# Side-chain replacements in a minibinder against NTF2-related export protein 2-like

The target is NTF2-related export protein 2-like, from Xenarthra.

Target sequence: MDGNRDQISLLYIEEATLMWNGKPILGQKALNEFFTSLPASSFHVSAVDCQPVRHPEMNDQVQIRVLVVVCGTVKFEGKPQRNFHQTFILKQLPSSENTKWKIAHGCFRFQDWGQ

Starting binder sequence: NDSRELANIIITADALASIAENAIVAAESGGSNSARIKLILSLLKAILALLKRAVGRRAKSGSSSDSSDIRRARRLIRRLERLIKKLEKILASQ

Predicted structure:
């Protein structure tokens, strides 16, 4: 039972965040519960942009992050197809292990101009 | 659509491949979550397509296929394809 929470730590940093259509979801426990609650989905990605970002750290080597921007369409079961836009920040972890990357922050929004 | 574009895609693809490898480890430990795997799978497919297009543009414009970025990108394409197949197999078993 506790093992499920430990396994999300392989994908997300401890302080990871997701902004889902304006709603903040903070930390690994909340993220795991959120992803488990999502209905079945089908994604079609029409564009991806990416940009590495470097962060100097006080006592460490330069920390590298990658900004990824994705857009396309998504169909959740029981709901109409919608345009979406999603941003990810990926963080490179210290080299005490093999180089690893985890998801640090995300932002997902349905993107319909009929506001 | 220059050397910075391909280099940016390579770094991103490497990062996403690393995340996918961790997701596979998590799934093999019995803690699989299909929504997370589907999201990672869609990201891998998107970055793979972008990487293939960027390599194709560089191969057409440069008369040589031996540039280090092109070689690294081609290795990464093979790695991403293996990861996609593995994630699809995991989803099919759920």
């Amino acid at each position: 039972m506790d093992g499920n929470r430990d396994q999300i730590s392989l994908l997300y940093i401890e302080e990871a965040t997701l902004m889902w259509n304006g709603k903040p979801i903070l930390g690994q426990k909340a993220l795991n519960e959120f992803f488990t609650s999502l209905p079945a989905s089908s994604f079609h990605v029409s564009a991806v942009d990416c940009q590495p970002v470097r962060h100097p750290e006080m006592n460490d080597q330069v920390q590298i992050r990658v900004l990824v921007v994705v857009c396309g369409t998504v169909k959740f079961e029981g709901k109409p197809q919608r345009n979406f836009h999603q941003t990810f920040i990926l963080k490179q972890l210290p080299s005490s292990e093999n180089t690893k990357w985890k998801i640090a922050h995300g932002c997902f929004r349905f993107q319909d101009w009929g506001q | 659509n220059d050397s910075r574009e391909l280099a940016n895609i390579i770094i991103t693809a490497d990062a996403l491949a690393s995340i996918a490898e961790n997701a596979i480890v998590a799934a093999e430990s019995g803690g699989s979550n299909s929504a997370r795997i589907k999201l990672i799978l869609s990201l891998l497919k998107a970055i793979l397509a972008l990487l293939k297009r960027a390599v194709g543009r560089r191969a057409k414009s440069g008369s040589s296929s031996d540039s280090s970025d092109i070689r690294r990108a081609r290795r990464l394409i093979r790695r991403l394809e293996r990861l996609i197949k593995k994630l699809e197999k995991i989803l099919a078993s759920q």

The structures and the effects on binding described here are computed predictions, plausible estimates rather than measurements.

1. The first variant carries S29R, at a position in the binder's first helix where serine only grazes target Q7. Predicted binding is unchanged. Arginine makes the same marginal contact despite its greater reach, while binder R36 picks up target L11 and binder I9 loses target C50. The new charge apparently finds no useful partner, and the starting design remains the parent sequence.

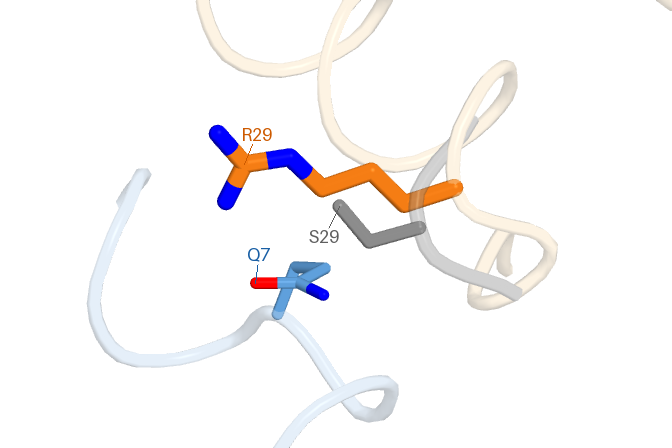
S29R is shown near target Q7, with the old side chain in gray, the new one in orange and target residues in blue. The close-ups each come from a single predicted structure, whose polar contacts are dashed; only those that persist from model to model count as bonds in the text.

2. S29K puts lysine in place of the same serine beside target Q7. This variant ranks about level with the parent sequence and is set aside. The lysine keeps no consistent contact with the target. Together with the arginine result, this suggests that a long, positive side chain has little to offer at this edge of the interface.

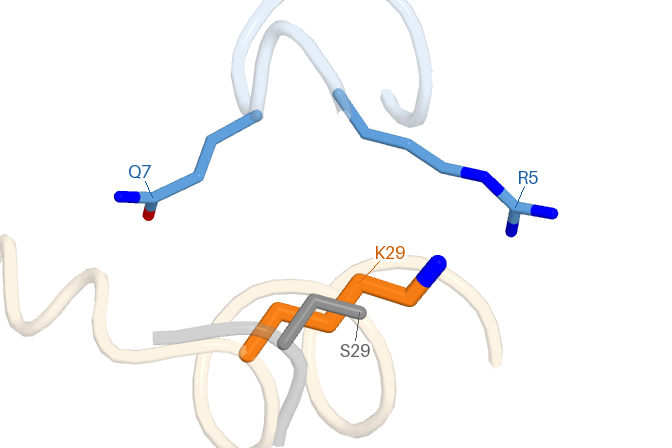
S29K is shown with target R5 and Q7.

3. In the first helix, binder A15 rests against target W101, and A15V enlarges it. The variant ranks lower and is dropped. The model no longer places the binder on the target with confidence, so no new contacts can be read. A likely explanation is that the space beside the tryptophan fits a methyl group but not a branched side chain.

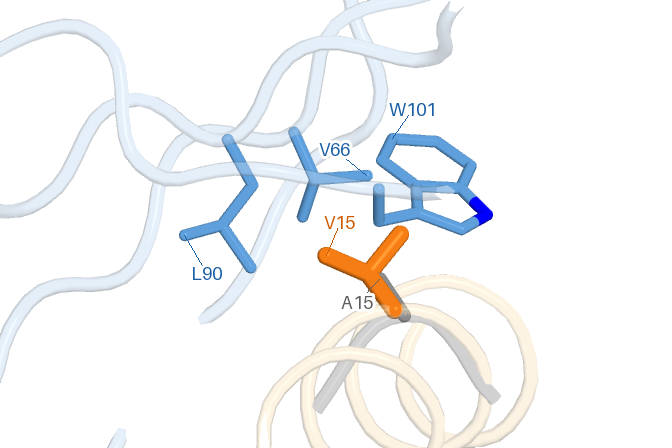
A15V is laid onto the earlier design's pose, with target V66, L90 and W101.

4. L50W introduces a large aromatic ring in the binder's second helix, where leucine lies against target V48. Computed binding stays about the same. The tryptophan covers target V48, D49 and C50, and binder S42 gains a hydrogen bond to the backbone of target F43. However, binder I9, L16 and I19 lose their contacts with target C50, L90 and K102, respectively. Gains on one helix may be cancelled by losses on the other, and the leucine stays.

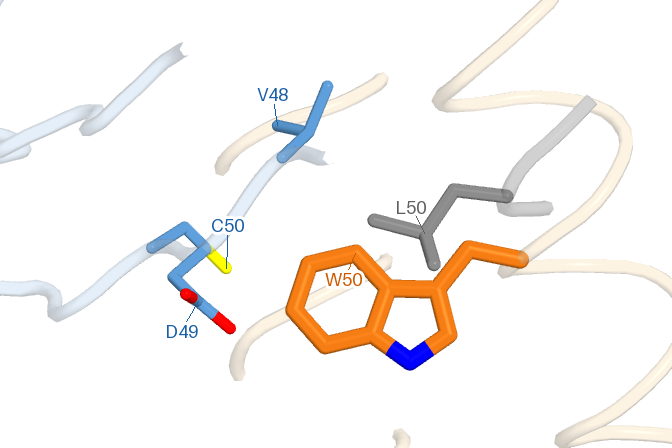
L50W is shown with target V48, D49 and C50.

5. Binder K38, also in the second helix, brushes target A40 and S41. With the replacement K38Q, predicted affinity increases. The glutamine lightly touches target S41 and F43, and binder R36 gains a contact with target L11. These small shifts do not clearly explain the gain, although a neutral amide that can both donate and accept hydrogen bonds may suit this strand edge better than a charge does. K38Q becomes part of the parent sequence.

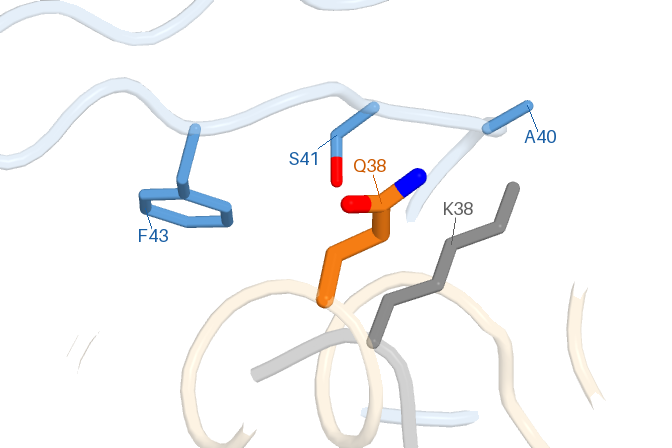
K38Q is shown with target A40, S41 and F43.

6. In the current parent sequence, binder loop residue N33 lies against target F35 and forms a hydrogen bond to its backbone. N33D exchanges the amide for a carboxylate, and predicted binding is unchanged. Aspartate still touches F35 but loses the hydrogen bond, as might be expected of a side chain with no donor. Binder R36 also loses target L11. Neither loss seems costly here, but the replacement offers no gain and is not kept.

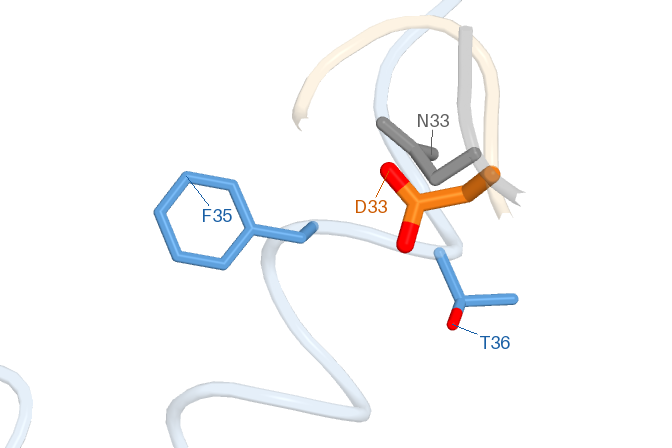
N33D is shown with target F35 and T36.

7. V25N makes a hydrophobic position in the binder's first helix polar, where valine meets target L10. The variant ranks about the same as the parent sequence. Asparagine makes no lasting contact with the target, which suggests that the valine's contact is peripheral and contributes little. The parent sequence retains V25.

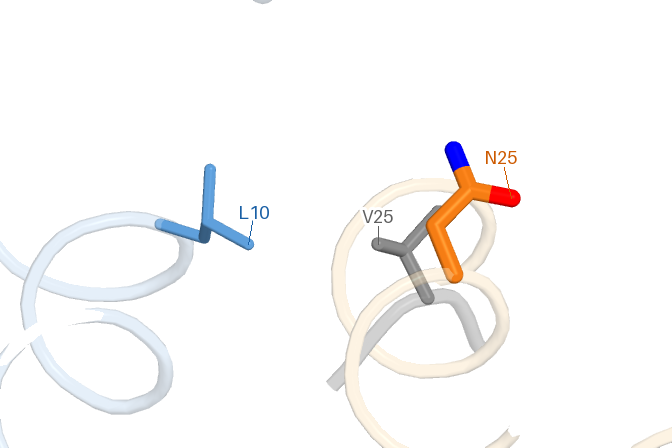
V25N is shown with target L10.

8. A15I returns to the binder alanine that sits against target W101. Computed binding goes down sharply, and the replacement is discarded. As with valine, the model finds no reliable bound arrangement. Both side chains branch at the beta carbon, and the larger one fares worse, which is consistent with a tight space where the helix must approach the target closely. Being more hydrophobic does not help a side chain that cannot fit.

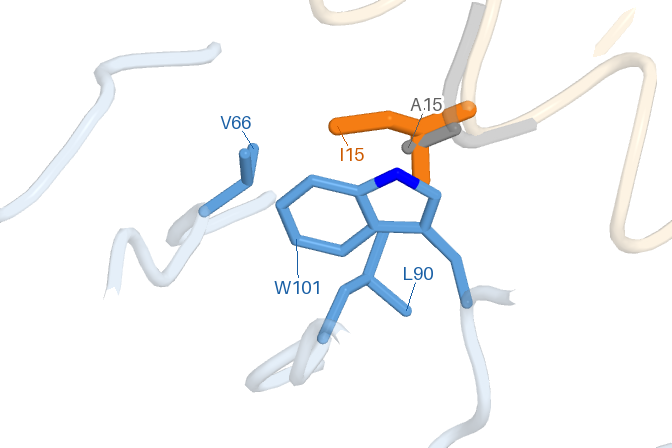
A15I is shown with target V66, L90 and W101.

9. Binder T12, about one helical turn from A15, contacts target C50 and V66. T12V swaps its hydroxyl for a methyl group and is predicted to stabilize the complex substantially. Valine keeps those contacts and adds target Q51. Binder A15 now reaches target V66, while binder I11 loses target W101 and binder L16 loses target L90. Because valine and threonine have nearly the same shape, the gain probably comes from removing a polar group from a mostly nonpolar patch without adding bulk. The parent sequence now carries K38Q and T12V.

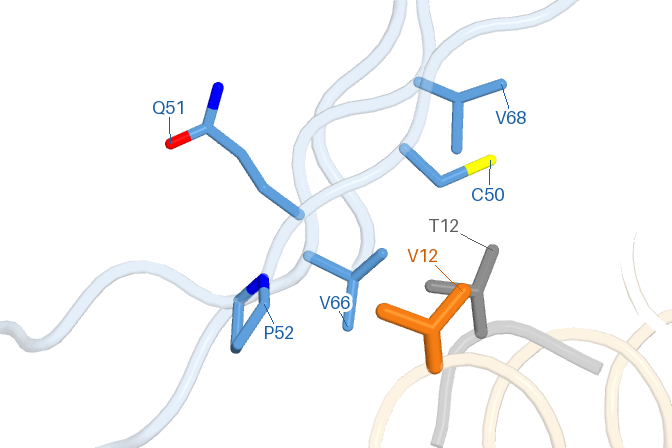
T12V is shown with target C50, Q51, P52, V66 and V68.

10. Another turn toward the start of the first helix, binder N8 sits against target P52. The N8D variant ranks higher. Aspartate preserves the proline contact and forms a salt bridge with target R54, which is the likely source of the improvement. The same exchange makes no difference at binder position 33, so its value seems to depend on having a positive partner within reach. N8D is carried forward.

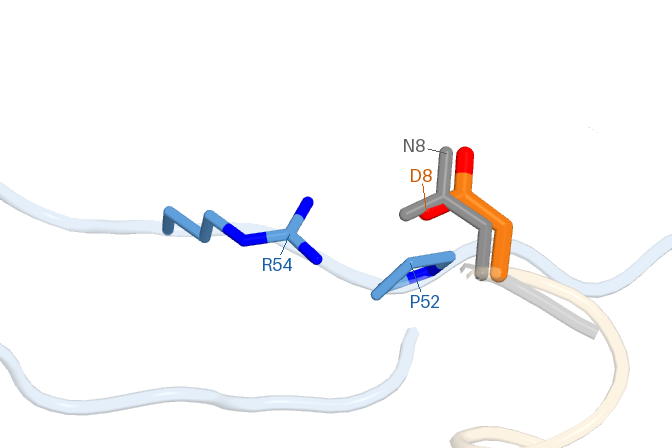
N8D is shown with target P52 and R54.

11. R36E reverses a charge in the binder's second helix, where arginine lies along target L11. Predicted affinity decreases markedly, and the parent sequence keeps R36. Glutamate touches target F35 instead of L11. The lost contact alone is a poor explanation, since it also disappears with N33D at no apparent cost. The shorter, negative side chain may cover this hydrophobic region less well or upset the local electrostatics, but this variant cannot separate length from charge.

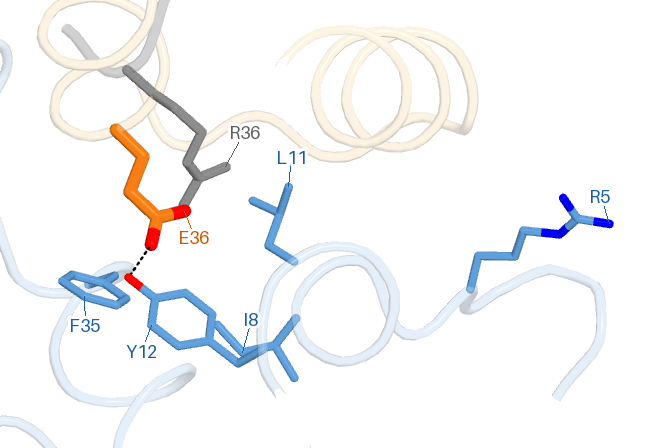
R36E is shown with target R5, I8, L11, Y12 and F35.

12. Binder S32 lies in a loop and has no regular contact with the target. After the replacement S32E, computed binding holds steady. Glutamate skims target Q7 and L11, and binder I11 gains contacts with target I64 and W101. The carboxylate forms no salt bridge and probably remains largely in solvent. The replacement is not adopted.

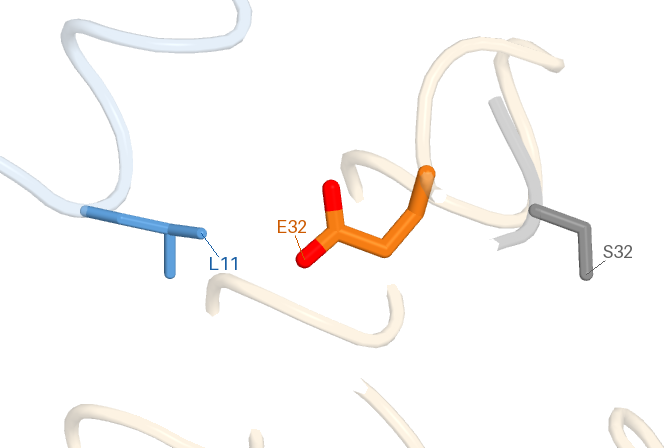
S32E is shown with target L11.

13. L43I changes the branching of a side chain in the binder's second helix that contacts target V48 and V68. Predicted binding is improved. Isoleucine keeps V48 and trades V68 for target V70. In addition, binder L16 regains target L90, and binder I47 meets target C50. Leucine and isoleucine are alike in size and hydrophobicity, so the likely benefit is a better fit to the target's sheet that lets both helices settle against it. L43I joins K38Q, T12V and N8D in the parent sequence.

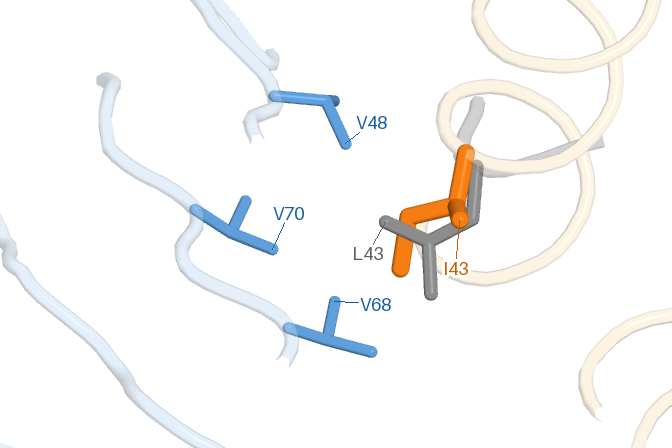
L43I is shown with target V48, V68 and V70.

14. I47V shortens the binder isoleucine that now touches target C50. The variant ranks neither higher nor lower. Valine only just reaches the cysteine, while binder L39 gains a contact with target F43. The extra carbon of isoleucine may matter little, or its loss may be offset by that shift. I47 stays in place.

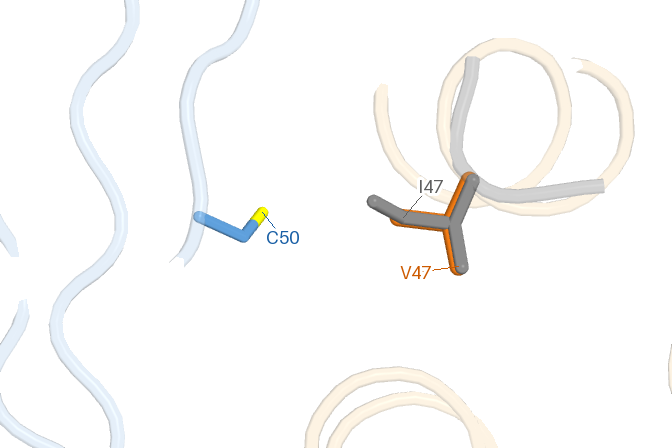
I47V is shown with target C50.

15. Binder A26, in the first helix, is in faint contact with target Q7 and L10. A26I leaves predicted affinity about where it was. Isoleucine makes fuller contact with Q7 and L10 and also reaches target L11. Unlike position 15, this site evidently has room for a branched side chain, but the added contact brings no computed benefit, perhaps because it is partly exposed. The alanine is retained.

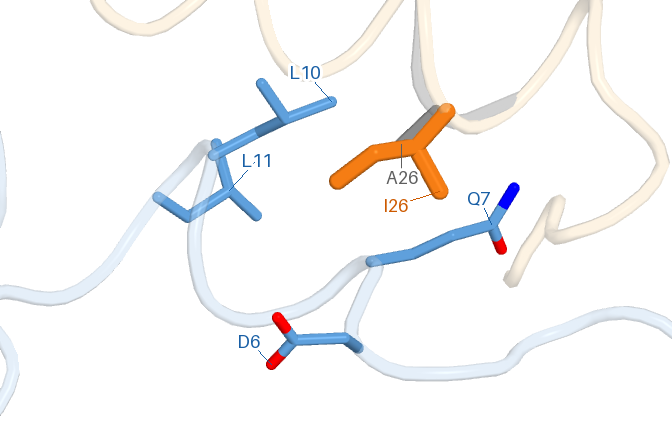
A26I is shown with target D6, Q7, L10 and L11.

16. G31S adds a small polar side chain at a binder loop position that has no persistent target contact. Predicted binding is unchanged. Serine lies against target Q7 and forms hydrogen bonds with target N4 and Q7. Exposed hydrogen bonds often just replace bonds to water, which may be why these add nothing. The parent sequence keeps its glycine.

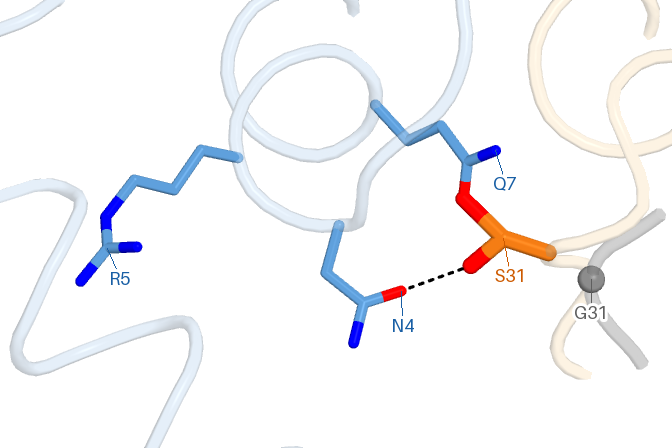
G31S is shown with target N4, R5 and Q7.

17. N33D is tested again, now in a parent sequence where binder N33 no longer holds any steady contact with the target. The variant ranks about the same and is not taken up. Aspartate likewise stays clear of the target. The matching outcome in two backgrounds suggests that this loop position is indifferent to the choice between amide and acid.

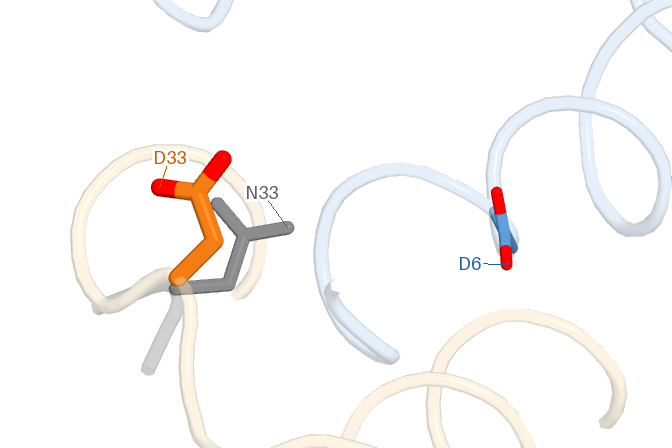
N33D is shown with target D6.

The best design carries N8D, T12V, K38Q and L43I. It ranks far higher than the starting design, and its interface is predicted with confidence.

Final binder sequence: NDSRELADIIIVADALASIAENAIVAAESGGSNSARIQLILSILKAILALLKRAVGRRAKSGSSSDSSDIRRARRLIRRLERLIKKLEKILASQ

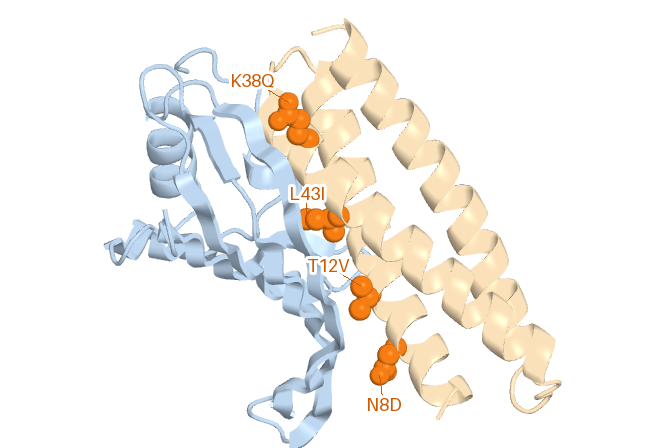
The whole final complex is shown with the target in pale blue, the binder in pale orange and the side chains that differ from the start as orange spheres.

The predictions favor a binder that lays two helices against the target's hydrophobic surface with closely fitted side chains. On the first helix, they prefer nonpolar valine at position 12, against target C50 and Q51, and a small alanine at position 15, against target V66 and W101. Binder L16 and I19 cover target L90, and binder S18 and N22 form hydrogen bonds to the backbone of target W101 and L10, although none of these positions is tested by replacement. Aspartate is favored at position 8, beside target P52. Its salt bridge to target R54 appears when it is introduced but is not evident in the final model, so that explanation remains tentative.

On the second helix, the predictions favor isoleucine at position 43, against target V48 and V70, and arginine over glutamate at position 36, against target L11. Neutral glutamine is preferred at position 38, where the final model shows hydrogen bonds to target S42 and the backbone of target F43. The untested binder L39 and A46 extend the hydrophobic contact to target F88 and V48.

The replacements to avoid are branched side chains at binder position 15 and glutamate at position 36. Extra bulk at positions 26 and 50, and new charges or hydrogen bonds in and around the loop between the helices, leave predicted binding unchanged. For this target, the predictions reward matching shape and polarity at the main interface more than adding contacts around its rim.